User: A tryptophan on a helix, near an exposed β-strand, marks this site on glutathione S-transferase kappa 1 from Clupeocephala. How should I read comparisons between minibinders aimed at it?

Target: MASSRKVVEFFYDIVSPYSWLAFEVLCRYRHVWNIDLKFKPAYLGGVMHDSGNRPPGMVPNKFHYMTKDLERVSGYFGVPLYPPSNVFEAIFEKGTLNTMRFVTAVAEKEKEGDMLVERVSRELWKRIWSTDQDVTQPASLTEAGLKAGLSANELEEILTLSKSQPIKDKLKSVTQEALD

Starting binder: SARPIADLLQLLLKSGKVARVAGNVSPAERRAIRREARRIFRAFRRTPEGRAVLAQRFTREQRRIVRSFFALLGLIAVLTGGVSPDAFGDNPR

Structure prediction before any mutation:
Amino acid sequence: MASSRKVVEFFYDIVSPYSWLAFEVLCRYRHVWNIDLKFKPAYLGGVMHDSGNRPPGMVPNKFHYMTKDLERVSGYFGVPLYPPSNVFEAIFEKGTLNTMRFVTAVAEKEKEGDMLVERVSRELWKRIWSTDQDVTQPASLTEAGLKAGLSANELEEILTLSKSQPIKDKLKSVTQEALD
Amino acid sequence: SARPIADLLQLLLKSGKVARVAGNVSPAERRAIRREARRIFRAFRRTPEGRAVLAQRFTREQRRIVRSFFALLGLIAVLTGGVSPDAFGDNPR
């Protein structure tokens, strides 16, 4: 009992810059707090879209506030957050469904711990929320995975796995768990 | 200052995602975590930053996020022997 870390589960979607900021804070302080982070990829964007709810940034006044708030908070926590040039396209037209299936496949293929899923998630956030790059296409996912330390062979397997029904079902299950 | 705590809570509320204590805690540990969570929440709500965040109207899902967040702070307090309102401090240089 005294020798094992307590587990904190963090549910997230790459589409959210606020999730990225929370992710970096949790990652920096997990050793100070002596917790073990469990990263649980979810797809909240689809639920919000289907229910007619919008992310806060898509209501005109809230969109303006979101930009100022992101600048303040990212500066405070030292995260190099720079919104993509077309935020509406990134969030609502492209979305992150393929992205989160890919991240889920990384998590499921990783045998012990969450080190690879942590690295991949960070590289994907940097692409969409720091360098205005795609996170949805297979080539883009491959580039992020290579930077995270996965081999080309591993990434080919992960891309194939990400299209499988078990991974689609896993993402739905984790997303439902986040809502419970 | 309670700014770091308020900022992280707002990040979680805006993301719609939760950070939560997993089920590997004993009933006694859960009680201690809840006790610390309540103590930290009471201290937080007395701060200007806490009043500002907590003045918002929360949905049912957002209230769950708030509860999970203070349970996390309660866990941190149990593990480290205390959490000040300034628990998340500035970045190291």
């Amino acid at each position: 009992m005294a020798s094992s870390r307590k587990v904190v589960e963090f549910f997230y979607d790459i589409v959210s810059p606020y999730s990225w900021l929370a992710f970096e804070v949790l990652c920096r302080y997990r050793h100070v707090w002596n917790i073990d982070l469990k990263f649980k990829p979810a797809y909240l964007g689809g639920v919000m879209h289907d229910s007619g709810n919008r992310p806060p940034g898509m209501v005109p006044n809230k969109f303006h506030y979101m930009t100022k708030d992101l600048e303040r908070v990212s500066g405070y926590f030292g995260v190099p957050l720079y919104p993509p040039s077309n935020v509406f396209e990134a969030i609502f037209e492209k979305g992150t469904l393929n992205t989160m299936r890919f991240v889920t496949a990384v998590a499921e293929k990783e045998k012990e711990g969450d080190m690879l899923v942590e690295r991949v998630s960070r590289e994907l956030w940097k692409r969409i929320w720091s360098t205005d790059q795609d996170v949805t296409q297979p080539a883009s996912l491959t580039e992020a995975g290579l930077k995270a330390g996965l081999s080309a062979n591993e990434l080919e397997e992960i891309l194939t796995l990400s299209k499988s029904q078990p991974i689609k079902d896993k993402l739905k299950s984790v997303t439902q768990e986040a809502l419970d | 200052s309670a700014r770091p705590i308020a900022d992280l809570l707002q990040l979680l509320l805006k993301s719609g995602k939760v950070a939560r204590v997993a089920g590997n805690v004993s009933p006694a540990e859960r009680r201690a975590i809840r006790r610390e969570a309540r103590r930290i929440f009471r201290a937080f709500r007395r701060t200007p930053e806490g009043r500002a965040v907590l003045a918002q109207r929360f949905t049912r899902e957002q209230r769950r996020i708030v509860r999970s967040f203070f349970a996390l702070l309660g866990l941190i307090a149990v593990l480290t022997g205390g959490v000040s309102p300034d628990a998340f401090g500035d970045n190291p240089r």

Advisor: As predictions: every structure and outcome here is computed, not measured. Each variant is compared with the parent, meaning the best design so far.

User: Binder E61, in helix 4, has no lasting target contact. Does E61→R make a better predicted binder?

Advisor: Yes, it does, and the edit carries forward. R61 hydrogen-bonds to the backbone of target A178. Removing a negative charge near the target's acidic E177 and D180 may matter more than that particular bond.

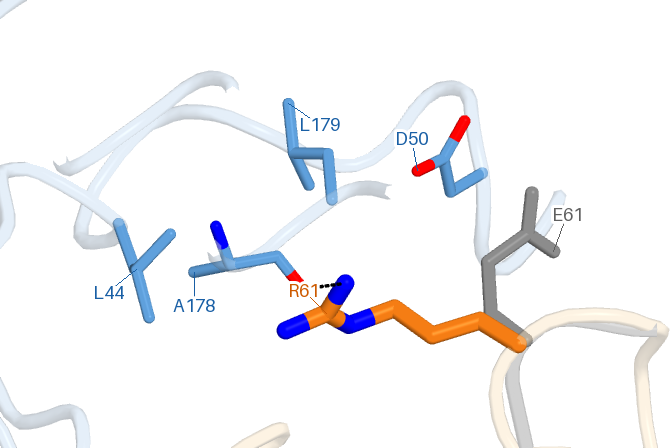
Binder E61→R beside target A178 and L179, with the old side chain gray, the new one orange and target residues blue. Dashes in these pictures mark polar contacts in a single prediction; only those that persist from model to model count as bonds in the text.

User: Binder V21, in the strand, only grazes target V7. Should V21→S be considered a downgrade from the parent?

Advisor: Yes, a predicted downgrade. S21 brushes target V7 and V8, while binder V18 loses its backbone hydrogen bond to target F11. Serine favors strands less than valine does, which may loosen the pairing between the chains.

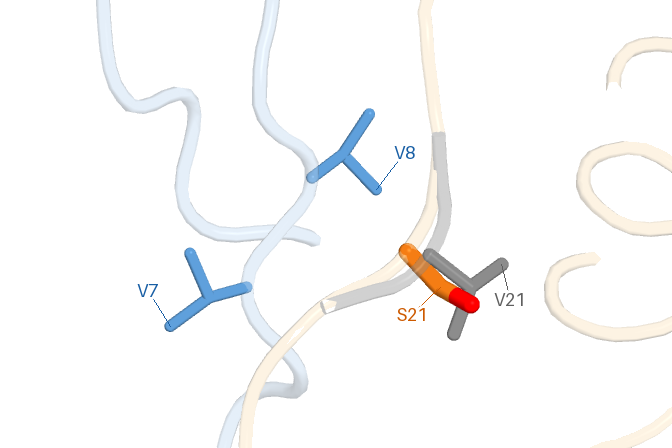
Binder V21→S with target V7 and V8.

User: Binder K14, in helix 1, lies against target Y18 and forms a salt bridge with target D69. True or false: K14→Y changes predicted binding very little.

Advisor: False; predicted binding deteriorates sharply. The variant cannot be placed reliably on the target, so its contacts are unknown. A bulky, neutral ring probably cannot replace lysine's combination of flexible stem and positive tip.

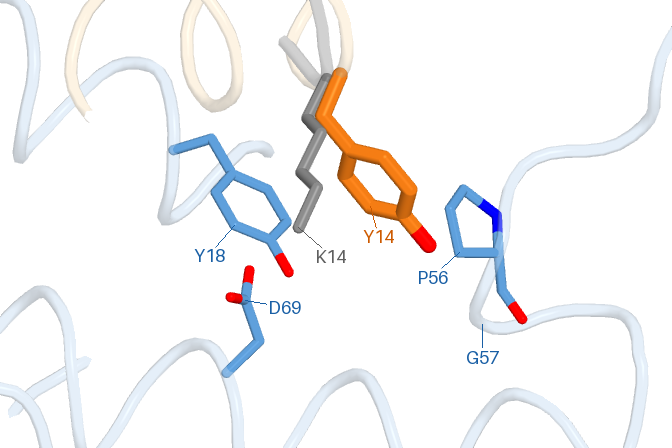
Binder K14→Y, overlaid on the parent's pose, with target Y18 and D69.

User: In the binder's strand, A19 lightly touches target E9, F10 and L26, and V21 skims target V7. Do A19→S and V21→I together make a better binder?

Advisor: No, a worse one is predicted. S19 grazes target V8, E9 and F10, and I21 still skims V7. A hydroxyl may suit these partly nonpolar surroundings poorly, but neither edit can be blamed individually.

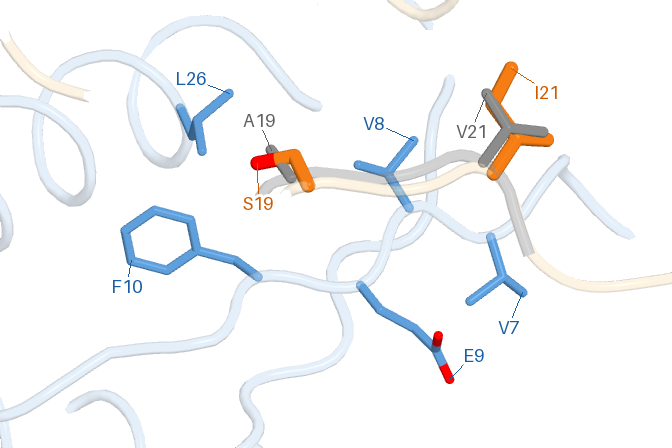
Binder A19→S and V21→I with target V7, V8, E9, F10 and L26.

User: Binder A22, just past the strand, pairs its backbone with target V7 and rests against V7 and E9. Is A22→R a downgrade?

Advisor: Yes, it is modelled as one. R22 keeps the backbone bond and adds salt bridges to target E9 and E177, but stops packing against V7, and binder F88 leaves target V25. Exposed salt bridges may repay too little for the lost packing.

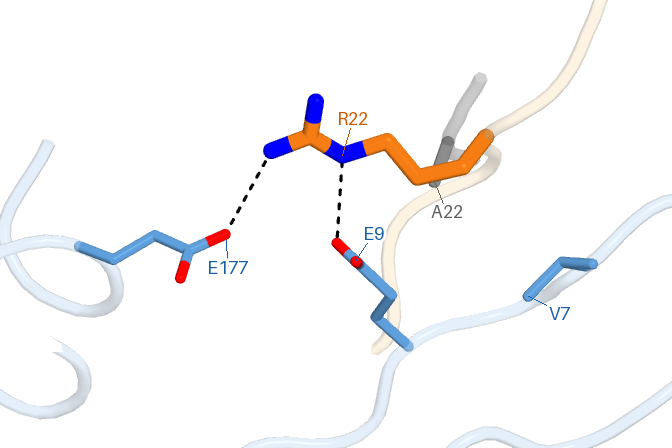
Binder A22→R with target V7, E9 and E177.

User: Binder L11, in helix 1, nestles among target Y18, L21, A22 and V73. True or false: L11→I makes little difference.

Advisor: False; computed binding weakens. I11 keeps those partners and adds target F77, so the contacts don't explain the loss. Isoleucine branches close to the backbone and may suit this helix less well than leucine.

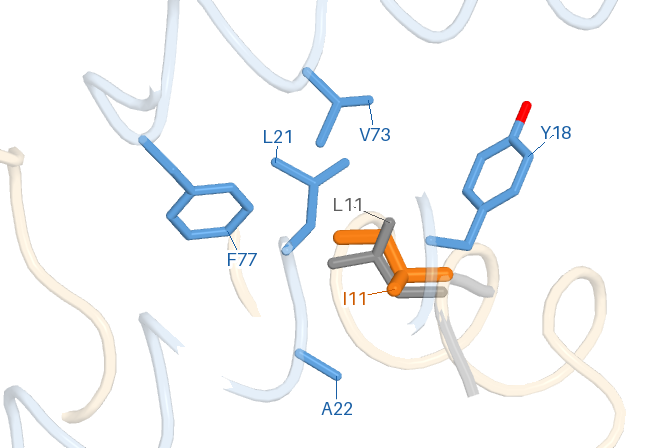
Binder L11→I with target Y18, L21, A22, V73 and F77.

User: Binder L75, in helix 4, leans on target K6, and binder F88, in the tail loop, on target V25 and W33. Do L75→M and F88→M improve the binder?

Advisor: No, the pair is predicted to be worse. M75 still meets target K6, whereas M88 finds no stable partner. Losing the aromatic ring from that hydrophobic patch is a plausible cause, although the edits are not separated.

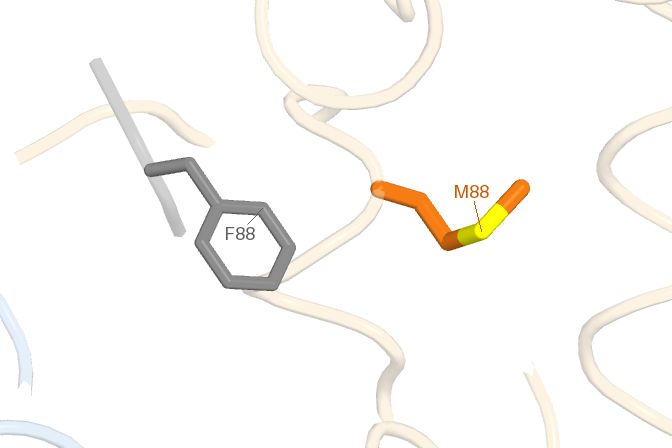
Binder F88→M, with the parent overlaid on the variant's pose and no target residue near enough to draw.

User: Binder K17, in the loop before the strand, contacts target F11, Y12, D13, S19 and L44. Should K17→A count as a downgrade?

Advisor: No, it is a large predicted upgrade and becomes the parent. A17 sits against target F10, and binder N24 gains contact with target S4. Lysine's many contacts may reflect crowding, or a charge costly to bury, and alanine would relieve either.

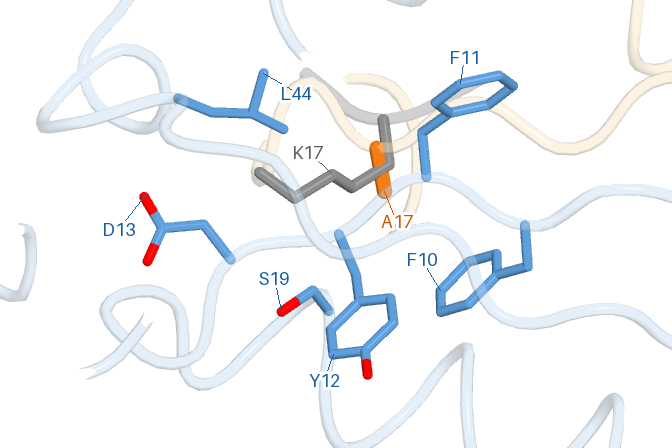
Binder K17→A with target F10, F11, Y12, D13, S19 and L44.

User: Binder V18, in the strand, meets target F11 through both packing and a backbone hydrogen bond. True or false: V18→E changes predicted binding very little.

Advisor: True, so the parent stays. E18 preserves both interactions, while binder R20 trades its salt bridges with target E9 and E177 for a bond to the backbone of target A178. Position 18 probably contributes mainly through its backbone.

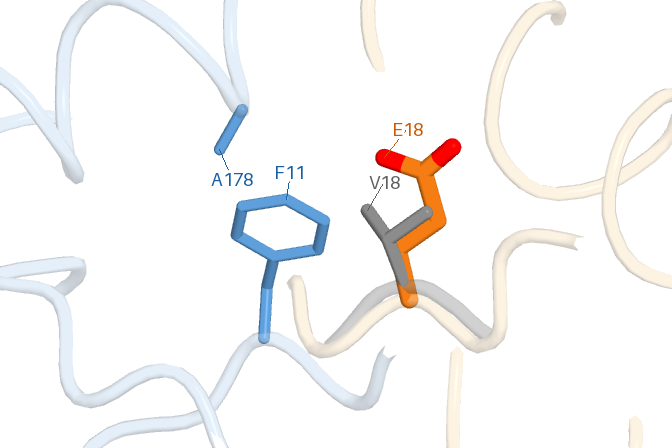
Binder V18→E with target F11 and A178.

User: Binder D90, in the tail, hardly reaches target Y29. Does D90→P make a better binder?

Advisor: No, the prediction is about the same, and the parent is unchanged. P90 lies against target Y76 and F77, and its backbone hydrogen-bonds to target R28. Losses elsewhere, including binder G23's backbone bond to target V7, may offset those gains.

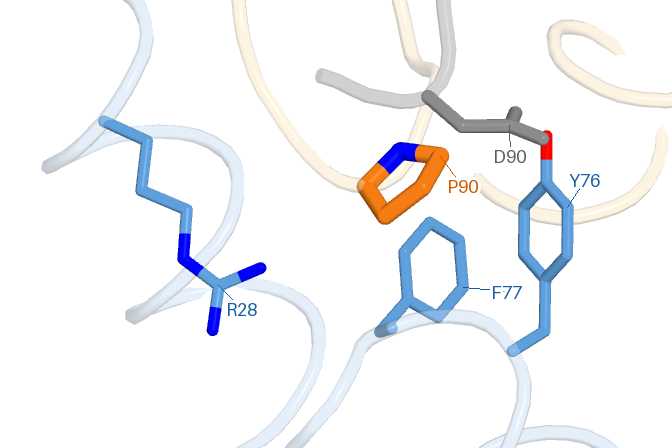
Binder D90→P with target R28, Y76 and F77.

User: Binder G23 makes that bond to target V7 from the loop after the strand. Would G23→S be a downgrade?

Advisor: No, essentially a lateral move in the predictions, and it is not kept. S23 bonds to the backbone of target V7 and touches K6, but binder N24 loses its contacts with target S4, R5 and K6. The exchange appears roughly even.

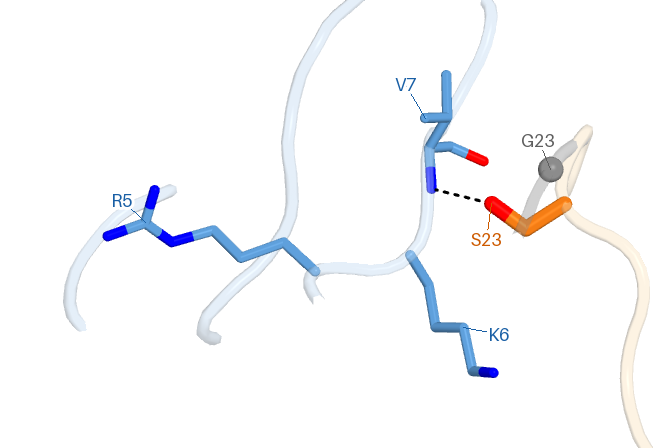
Binder G23→S with target R5, K6 and V7.

User: Binder V18 pairs with target F11, while binder R67, in helix 4, has no consistent target partner. True or false: V18→E with R67→E leaves expected binding much the same.

Advisor: True, and neither carries forward. E18 maintains the pairing, and E67 likewise has no regular partner. Since V18→E alone is neutral, the charge reversal seems to matter little, presumably because it lies outside the interface.

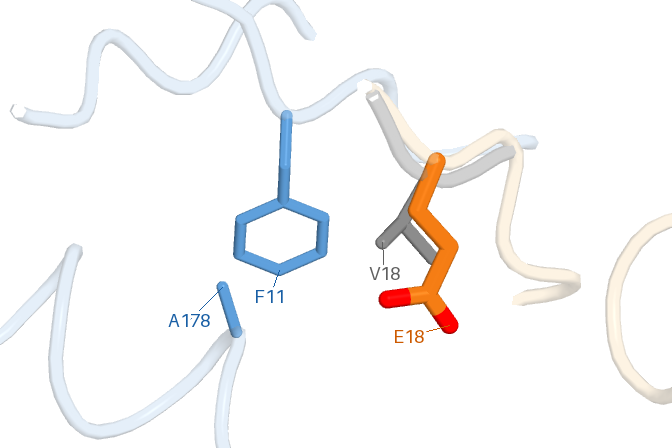
Binder V18→E, from the variant with R67→E, beside target F11 and A178.

User: Binder L8, in helix 1, rests on target A22 and V25, and binder D90 grazes target Y29. Do L8→F and D90→P make a better binder?

Advisor: Yes, they are predicted to, and both enter the parent. F8 keeps leucine's partners and reaches target L26, while P90 again meets target R28, Y76 and F77. D90→P alone is neutral, which points to the larger ring filling the hydrophobic surface better, though it may need the proline alongside it.

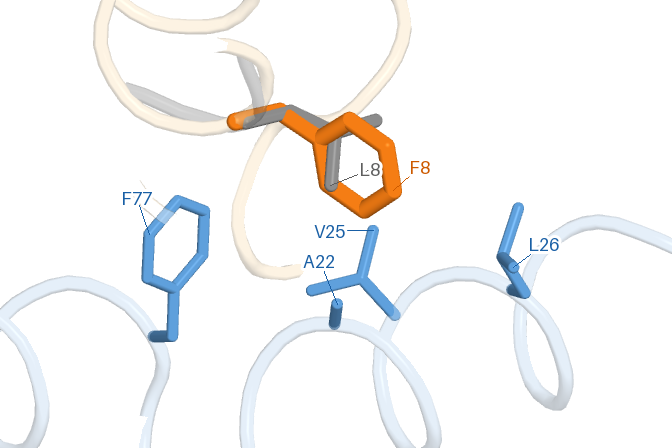
Binder L8→F with target A22, V25, L26 and F77.

User: Binder D7, in helix 1, forms a salt bridge with target R72 and touches F77; binder A19 brushes target E9 and F10. Is D7→A with A19→G a downgrade?

Advisor: No, computed binding holds about level, and the parent stands. A7 loses the salt bridge but still touches target F77, and G19 keeps alanine's faint contacts. The bridge looks dispensable, although binder G23 regains its bond to target V7, which could mask a cost.

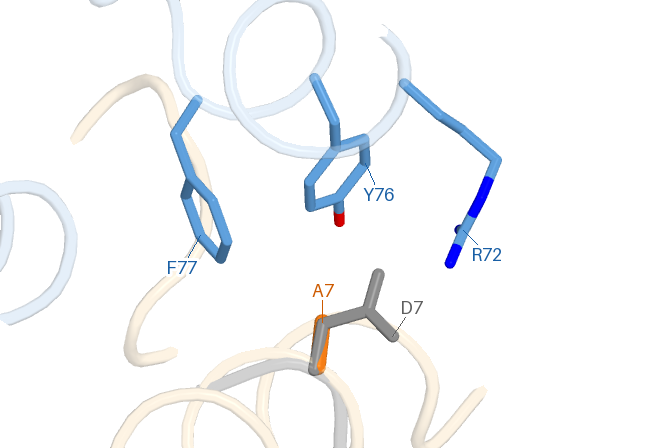
Binder D7→A with target R72, Y76 and F77.

User: Binder V18 pairs with target F11, and binder R61 now lies against target L179. True or false: V18→E with R61→F has little effect on modelled binding.

Advisor: True, so neither is adopted. E18 retains the pairing, and F61 also rests on target L179. This suggests that position 61 needs to be rid of glutamate more than it needs arginine.

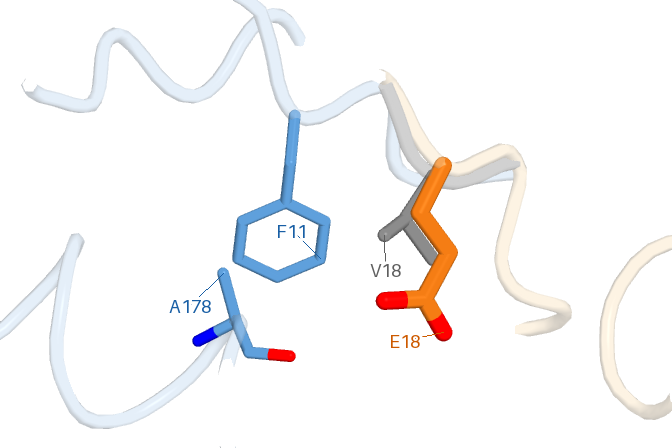
Binder V18→E, from the variant with R61→F, beside target F11 and A178.

User: Which design comes out best overall?

Advisor: The one carrying L8→F, K17→A, E61→R and D90→P. It is predicted to bind far better than the start, with a confidently modelled interface.

Its sequence: SARPIADFLQLLLKSGAVARVAGNVSPAERRAIRREARRIFRAFRRTPEGRAVLAQRFTRRQRRIVRSFFALLGLIAVLTGGVSPDAFGPNPR

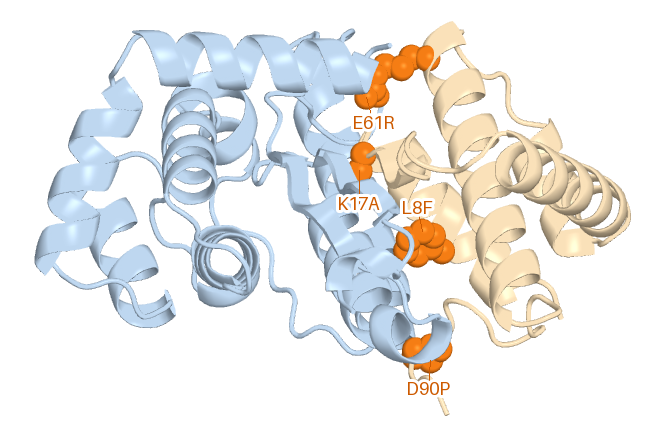
The final complex, with the target pale blue, the binder pale orange and side chains that differ from the start as orange spheres.

User: What does this target want from a binder?

Advisor: The predictions favor a helix with well-fitted hydrophobic side chains: phenylalanine at binder position 8 against target A22, V25 and L26, and leucine over isoleucine at 11. At binder position 14 they strongly prefer lysine, reaching target Y18 and D69, to tyrosine.

They also favor backbone pairing from binder positions 18, 20 and 22 to target F11, E9 and V7. Small alanines at binder positions 17 and 22 fare better than the long, positive residues tried there. Valine beats serine at 21, while 18 accepts valine or glutamate.

Elsewhere on the binder, they favor avoiding glutamate at 61, where arginine or phenylalanine serves, and probably keeping an aromatic ring at 88 against target V25 and W33. Proline is accepted at binder position 90. Throughout, fit appears to count for more than added contacts or salt bridges.